# Designing a nanobody against a Bradyrhizobium NlpC/P60 family protein

The target was an NlpC/P60 family protein from Bradyrhizobium, possibly a single domain of it: MKSISSDMIPEHFWGIRYDQNHDPNTPTLPSISESPNCQNFAYSLLKHVGCEVSPFRSSNLWQDSNETHVVTDELRALDLLLFNRTKNPWGAHVALYLGDDRAIHLSKKQSEPVIWPLAQFRELAEYRIFIGAKRLRSIAVSP

The starting nanobody, numbered sequentially along the chain rather than by an antibody scheme, was: QVQLQESGGGLVQPGGSLRLSCAASGTTIKNHPMGWYRQAPGKERELVASIISEDLALYAESVEGRFTISRDNVKNTLYLQMNSLKPEDTAMYYCRDFDDDSWGQGTQVTVSS

Predicted structure:
């Protein structure tokens, strides 16, 4: 079984709170340390296990073909999941797949990190369309 | 203080196997995400394998299927089993604990043709 349980998430990640002063739709891409949002939270978890990815906004993440590829097979733990009200990747919500039909995400509404079954995302209008998943092509090294 | 000490490197022929060990002291590594890195002469240090949990490990594409990362919680030791070694695997190999961002001193692996 290839999944990540909640007790494997380092305690300090659970203390991260959505930065109410930064909207994902702002013209500047906030740093991970300065403005936690859905994608920066996911990227920080990836970095914690040695998987570095550029701090893409959601639409750039979807369009990227250098560091990531679109997942066309079964989801795997650490896949980046994109949800939106429509199929448009602009402004899409990003969650990190943990395996076993569960994803961790940081949202403005929840304000704190939460693990949801994938079905729970579809219960909300803003997440009802699963655009797709992106997988890192290779493990990045950060000296 | 946390200390990580690698061992098990050496000279091996292509197609051979080695097992690297990373003994930890000053911390208990159970449930810590950890990794093995390598650095060949003139190249940047690269992640080779990462263990996130006992059920989940990630591998660089260049070593997938040949290398296996594992951990013995009783011995407080991280391992890298390296099979089907190639000359391009020649490098200094380093152990890293991601929780406290500590590094070992490295152990040299040389695969000679």
């Amino acid at each position: 079984m290839k999944s990540i349980s909640s007790d494997m998430i380092p305690e300090h990640f659970w203390g991260i709170r959505y930065d109410q002063n930064h909207d994902p739709n702002t013209p500047t891409l906030p740093s991970i340390s300065e403005s936690p949002n859905c994608q920066n939270f996911a990227y920080s978890l990836l970095k914690h296990v040695g998987c570095e990815v550029s701090p893409f906004r959601s639409s750039n993440l979807w369009q990227d073909s250098n560091e990531t590829h679109v997942v066309t097979d079964e989801l795997r733990a650490l896949d980046l999941l994109l949800f939106n009200r429509t199929k448009n990747p602009w402004g899409a919500h990003v969650a990190l797949y943990l395996g076993d039909d569960r994803a961790i995400h940081l949202s403005k509404k929840q304000s704190e990190p939460v693990i949801w079954p994938l079905a729970q995302f579809r219960e909300l209008a803003e997440y009802r369309i699963f655009i797709g998943a992106k997988r890192l092509r290779s493990i990045a090294v950060s000296p | 203080q946390v200390q990580l000490q690698e061992s098990g490197g050496g000279l091996v022929q292509p197609g051979g196997s080695l097992r690297l060990s990373c003994a930890a002291s000053g911390t208990t590594i159970k449930n810590h995400p950890m990794g093995w890195y390598r650095q060949a002469p003139g190249k940047e240090r690269e992640l080779v394998a990462s263990i996130i949990s006992e059920d989940l490990a990630l591998y660089a594409e260049s070593v997938e299927g040949r290398f296996t990362i594992s951990r013995d919680n009783v011995k407080n030791t991280l391992y890298l089993q390296m099979n089907s070694l190639k000359p391009e695997d020649t490098a200094m190999y380093y152990c890293r604990d991601f929780d406290d961002d500590s590094w070992g001193q490295g152990t040299q692996v040389t695969v000679s043709s």

Nothing was tested at the bench, so every structure and every effect on binding described here is a model's prediction.

Step 1. L58V+F98N ranked higher than the starting design and became the baseline. The original nanobody could not be placed reliably on the target, whereas this one could. In CDR2, V58 rested against target C51 and I139, a nonpolar patch suited to a small hydrophobic side chain. In CDR3, N98 hydrogen-bonded to the backbone of target H48, which a phenylalanine side chain cannot do. Either mutation, or both, could have been responsible.

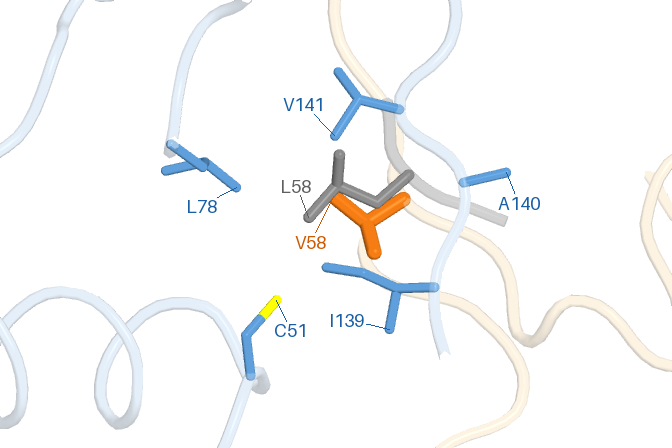
L58V beside target C51, L78, I139, A140 and V141, with the old side chain in gray, the new one in orange and target residues in blue. Throughout, dashed lines are the polar contacts of just the one model drawn; the description keeps to bonds found in a majority of the models.

Step 2. S50F, in CDR2, ranked far lower than the baseline. The serine had made a hydrogen bond to the backbone of target V49, a helical residue, and with phenylalanine there the model no longer settled on a binding mode. The likely explanation is that the ring both removed the hydroxyl and demanded room where the two chains sat close together.

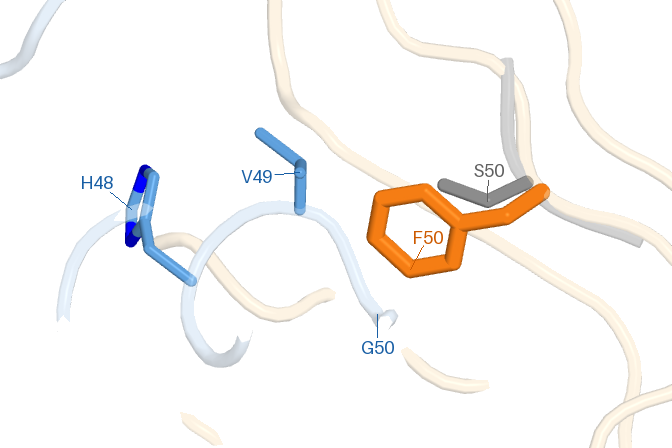
S50F with target H48, V49 and G50.

Step 3. With A57L+Y59H, both in CDR2, the design ranked higher, and the pair was carried forward. Position 57 kept its main-chain hydrogen bonds to target S142, and position 59 kept its backbone pairing with A140 on a target strand. Around them, binder L56 moved from target K2 to A77, V58 let go of C51, and binder D99 lost contact with H48. The mutated residues bonded just as before, so the benefit may have come from a subtle reseating of the loop.

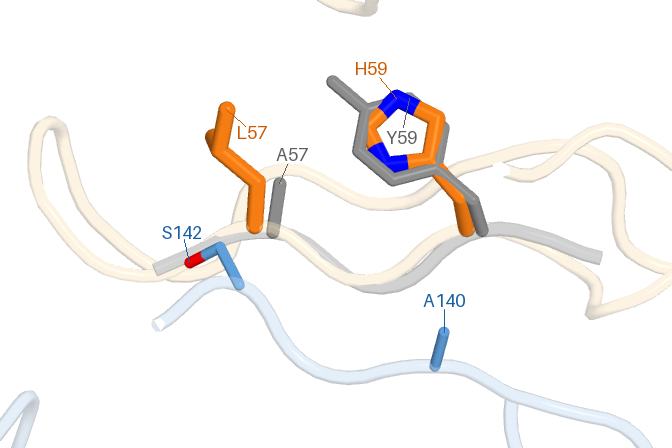
A57L and Y59H with target A140 and S142.

Step 4. V58I+N98L ranked far lower. I58 left target I139 for V49, C51 and L78, while L98 gave up the hydrogen bond to H48 and lay against G50. Framework residues Y37 and E61 gained contacts with target G50 and I139, respectively, but binder S53 lost target M8 and L56 lost A77. This looked like a shifted interface, with the extra bulk at 58 and the missing amide at 98 both plausible causes.

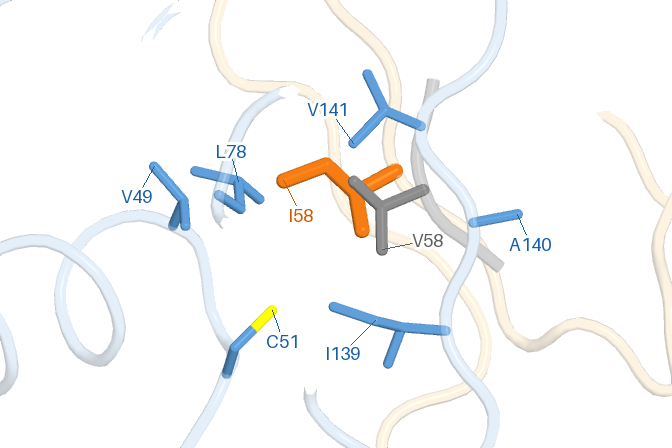
V58I among target V49, C51, L78, I139, A140 and V141.

Step 5. L57P+N98F also ranked far below the baseline, and the complex could no longer be modelled with confidence. Proline has no backbone NH to offer target S142, which L57 had held through its main chain, and phenylalanine cannot reproduce the bond from N98 to target H48. Weakening the CDR2 and CDR3 attachments together may have been more than the interface could bear.

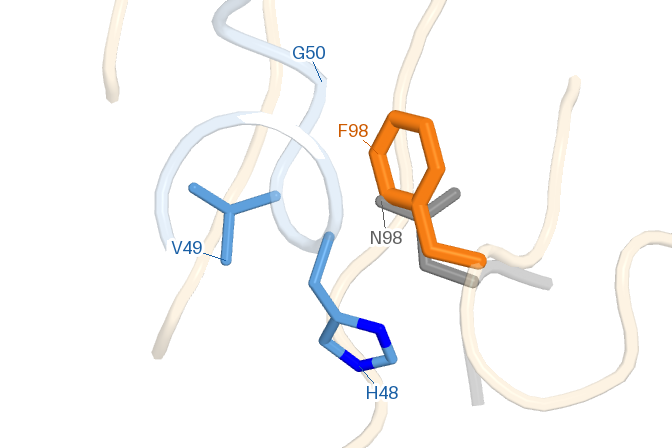
N98F next to target H48, V49 and G50.

Step 6. Restoring two original residues with V58L+H59Y left the design ranked far lower. Y59 paired with the backbone of target A140 just as histidine had. L58 kept target I139 and reached further, to L78 and V141, but binder L56 came away from A77. As in step 4, a larger residue at 58 touched more of the target while L56 lost a contact, which suggested crowding, although the tyrosine may have shared the blame.

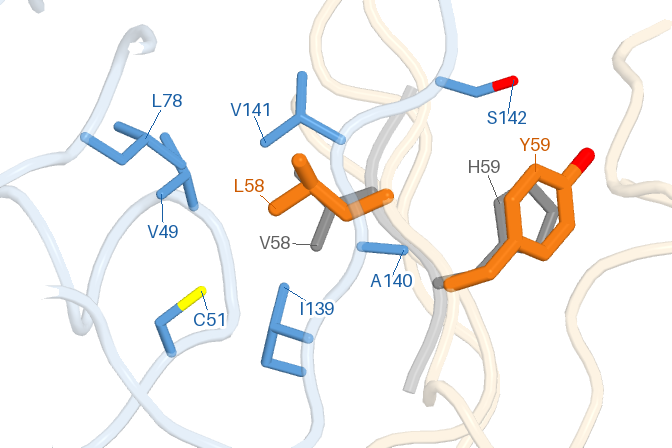
V58L and H59Y with target V49, C51, L78, I139, A140, V141 and S142.

Step 7. D55R+N98P ranked far lower. In CDR2, R55 only grazed target K2 and S142, as the aspartate had, but it put a positive charge near that lysine. P98 leaned against target H48 without the hydrogen bond asparagine had made. Binder L56 regained K2 and D99 formed a hydrogen bond to H48, evidently too little to compensate. Charge repulsion and a proline in CDR3 were both reasonable suspects.

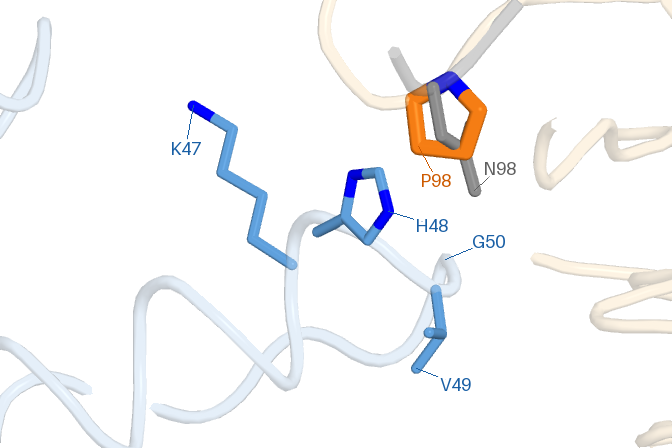
N98P with target K47, H48, V49 and G50, the old binder superimposed on the new pose.

Step 8. On its own, L57P ranked lower than the baseline. The main-chain hydrogen bonds to target S142 disappeared, leaving only a glancing contact. Binder E61 also lost target S138, while L56 picked up K2. This single mutation supported the idea that position 57 needs an ordinary backbone able to pair with the target. The milder result also suggested that N98F had added to the damage in step 5.

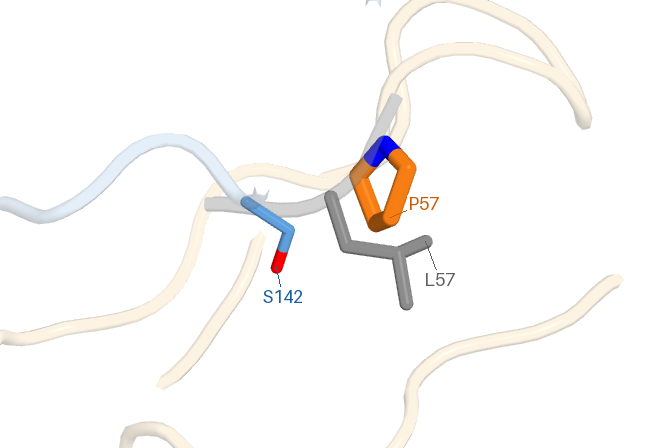
L57P beside target S142.

Step 9. The CDR2 pair S53L+L57I ranked lower. L53 sat against target M8, as serine had, and I57 preserved the hydrogen bonds to S142. The differences lay elsewhere: V58 and D99 regained target C51 and H48, respectively, while L56 lost A77 and framework E64 lost A140. A larger side chain at 53 or a beta-branched one at 57 may have nudged the loop, but the contacts did not distinguish them.

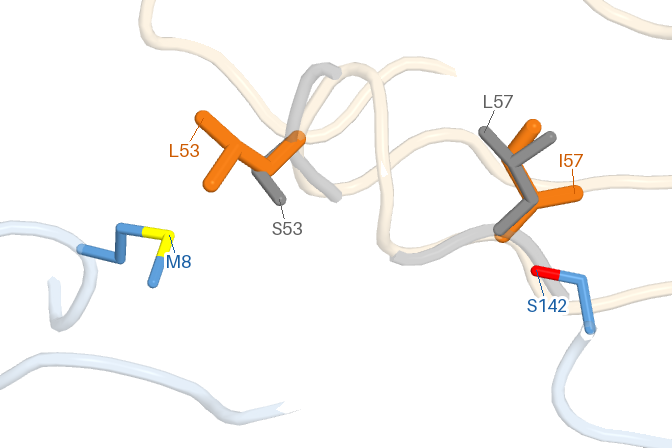
L57I and S53L with target M8 and S142.

Step 10. H59Y+N98F ranked below the baseline. Y59 again maintained the backbone pairing with target A140. F98 spread over target H48, V49 and G50 in place of the asparagine's hydrogen bond, binder D99 bonded to H48, and E61 lost S138. The ring could therefore be accommodated, but its broader contact did not rescue this pair. A polar bond may be worth more at 98, though the tyrosine prevented a clean comparison.

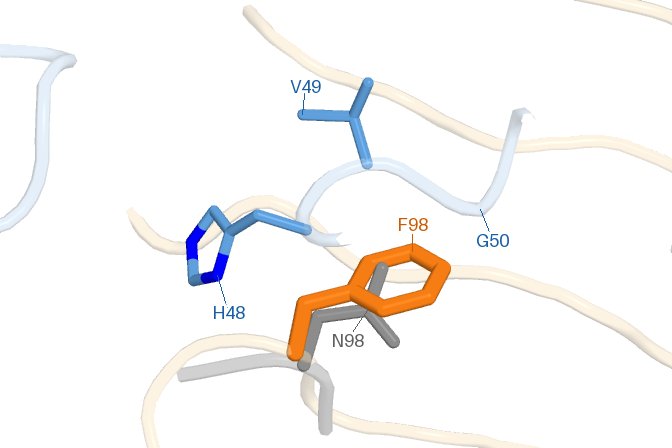
N98F and target H48, V49 and G50.

Step 11. L56F+L57Y, in CDR2, ranked about level with the baseline and was not kept. L56 had touched target I4 and A77, and F56 extended this to K2, S3, L78 and V141. Y57 retained the backbone-to-backbone bond with S142 but lost the other main-chain bond to it. V58 gained target V141, and H59 gained contact with A140 and a hydrogen bond to S142, while E64 lost A140. There appeared to be room for aromatics here, with no net predicted benefit.

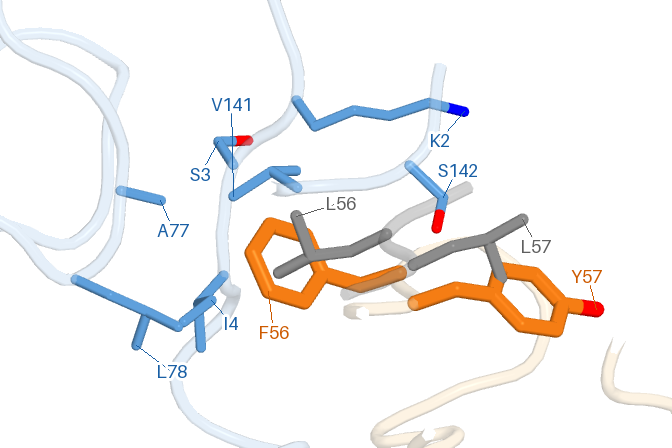
L56F and L57Y with target K2, S3, I4, A77, L78, V141 and S142.

Step 12. The design carrying D55S+N98Q ranked lower. S55 made a main-chain hydrogen bond to target K2, which aspartate had only brushed. Q98 bonded to target H48 through its own backbone, and both touched V49 and hydrogen-bonded to that residue's main chain. Binder E61 lost S138. The added bonds did not explain the decline; losing the negative charge at 55 or lengthening the amide at 98 might have.

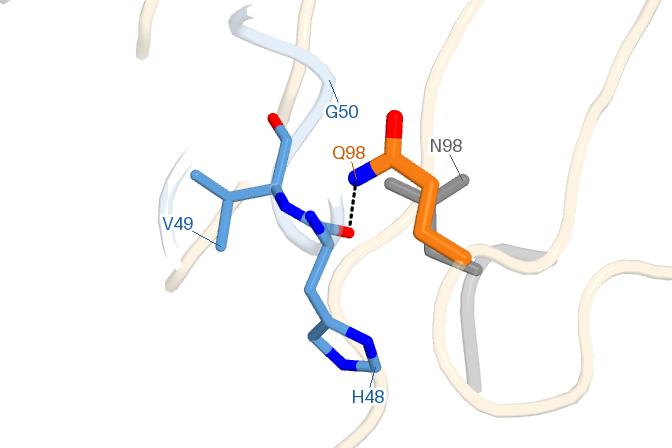
N98Q with target H48, V49 and G50.

Step 13. D55K alone ranked far lower. Aspartate had lightly touched target K2 and S142, and lysine was just as peripheral, near K2 and P143. With so little change in direct contact, electrostatics was the most natural inference: an acid beside target K2 had become a like charge. That also fitted the large drop with arginine in step 7 and the smaller one with neutral serine in step 12.

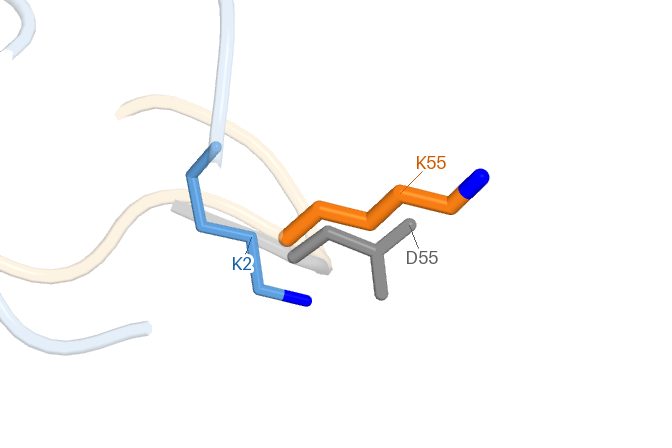
D55K near target K2.

Step 14. P33V, in CDR1, ranked far higher and became the new baseline. Proline had made only a marginal contact with target H48, whereas valine settled against V49, and binder D99 gained a hydrogen bond to H48. A compact hydrophobic side chain is a good partner for that helical valine, and removing proline may also have relaxed the loop. The D99 bond had appeared in lower-ranked designs too, so it was unlikely to be the whole explanation.

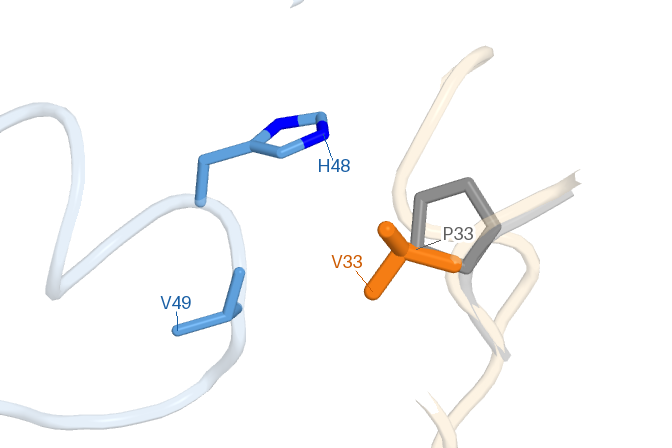
P33V with target H48 and V49.

Step 15. V33M+R96Y ranked far lower than this baseline. M33 still touched target V49, and position 96, in CDR3, had no persistent target contact as either residue. Binder Y37 gained target G50, but the hydrogen bonds from S50 to the V49 backbone and from D99 to H48 both went. The longer methionine may have pushed those partners apart, or the tyrosine may have altered CDR3 indirectly.

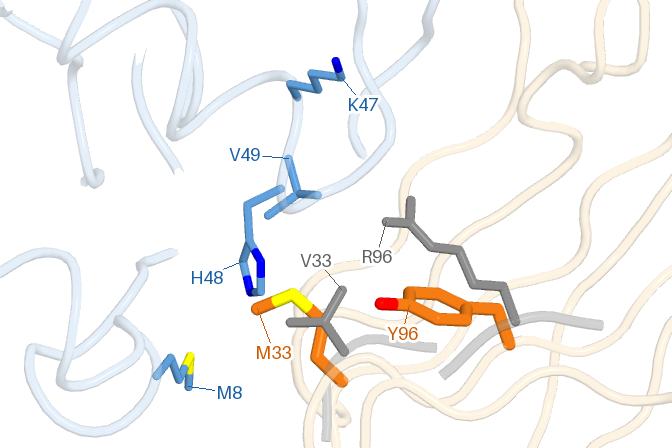
V33M and R96Y with target M8, K47, H48 and V49.

Step 16. S53M+D99S ranked lower. M53 kept target M8 and extended to I4, but S99 scarcely reached H48, to which the aspartate had been hydrogen-bonded. The simplest reading was that extra hydrophobic contact did not repay the lost polar bond. However, the leucine tried at 53 had also belonged to a lower-ranked design, so bulk there might itself have carried a cost.

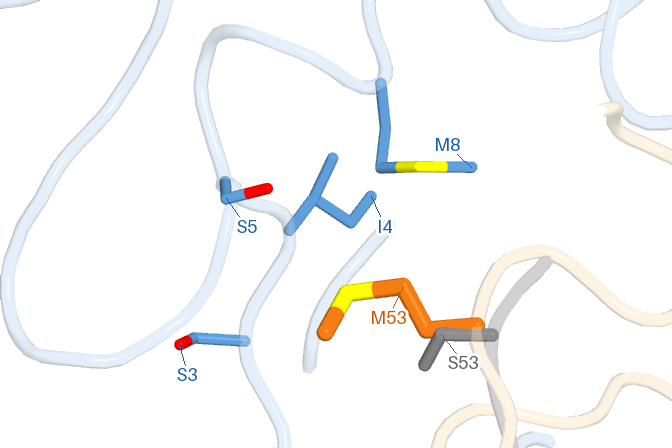
S53M with target S3, I4, S5 and M8.

Step 17. S50F, now made alongside V33, once more ranked far lower. The serine's hydrogen bond to the backbone of target V49 was removed, and no dependable binding mode remained. The same result on both baselines argued that this position needs a small polar residue, although neither step separated the lost hydroxyl from the added bulk.

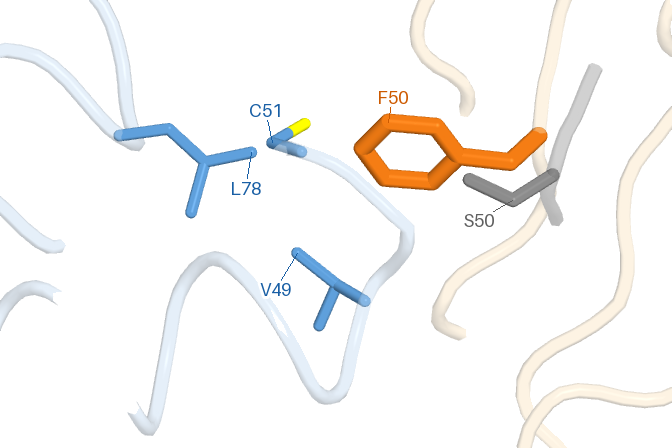
S50F with target V49, C51 and L78.

Step 18. L57A+V58L, a return to the original residues at both positions, ranked lower. A57 kept the main-chain bonds to target S142 but lost the leucine's packing against it. L58 added target V49, C51 and V141 to I139, and H59 bonded to S142, yet L56 again lost A77. That loss had accompanied every enlargement of V58, which was consistent with valine fitting best, though none of those mutations was made alone.

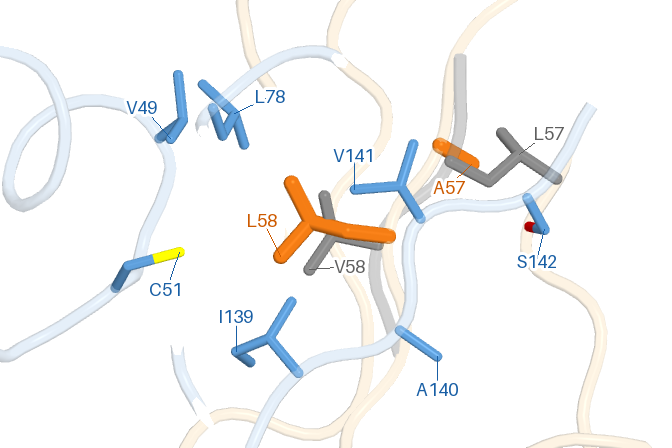
V58L and L57A with target V49, C51, L78, I139, A140, V141 and S142.

The best design was the one from step 14, carrying P33V+A57L+L58V+Y59H+F98N. It ranked far higher than the start and had a confidently predicted interface. Its sequence was: QVQLQESGGGLVQPGGSLRLSCAASGTTIKNHVMGWYRQAPGKERELVASIISEDLLVHAESVEGRFTISRDNVKNTLYLQMNSLKPEDTAMYYCRDNDDDSWGQGTQVTVSS

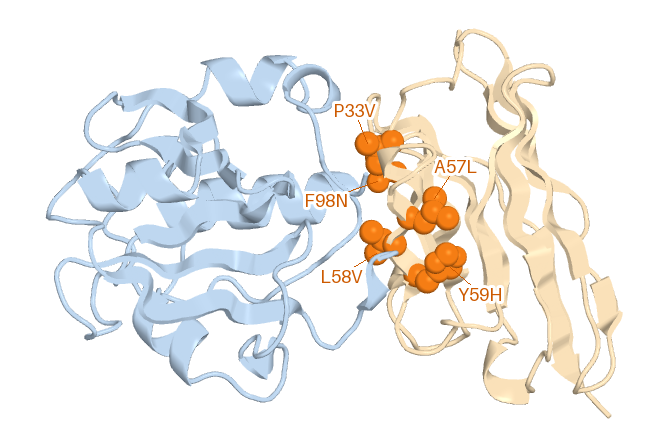
The whole final complex, with the target in pale blue, the binder in pale orange and side chains that differ from the start as orange spheres.

For this target, the predictions favor a binder that holds two neighboring features. The first is the target segment from S138 to S142, gripped through the backbones of binder L57, H59 and E61, with E64 against A140. Position 57 needs a residue capable of main-chain pairing, and leucine with histidine at 59 was the preferred combination. Valine appears to be the right size at 58, against target I139, while a hydrophobic residue at 56 covers target I4 and A77. An acid is favored at 55, near target K2, and serine suffices at 53, beside M8.

The second feature is target H48, V49 and G50, at the end of a helix. Here the predictions favor compact hydrophobic contact, with binder V33 and I52 against V49 and framework L47 against G50. Short polar side chains complete the site, with S50 bonding to the V49 backbone, and N98 and D99 to H48.

The clearest things to avoid, each shown by a single mutation, are phenylalanine at 50, lysine at 55, and proline at 33 or 57. Larger residues at 33, 53 and 58 and replacements for N98 or D99 were also disfavored, though only in combinations. Bigger side chains often touched more of the target without ranking higher, so the predictions favor a close fit that preserves the hydrogen bonds over added bulk.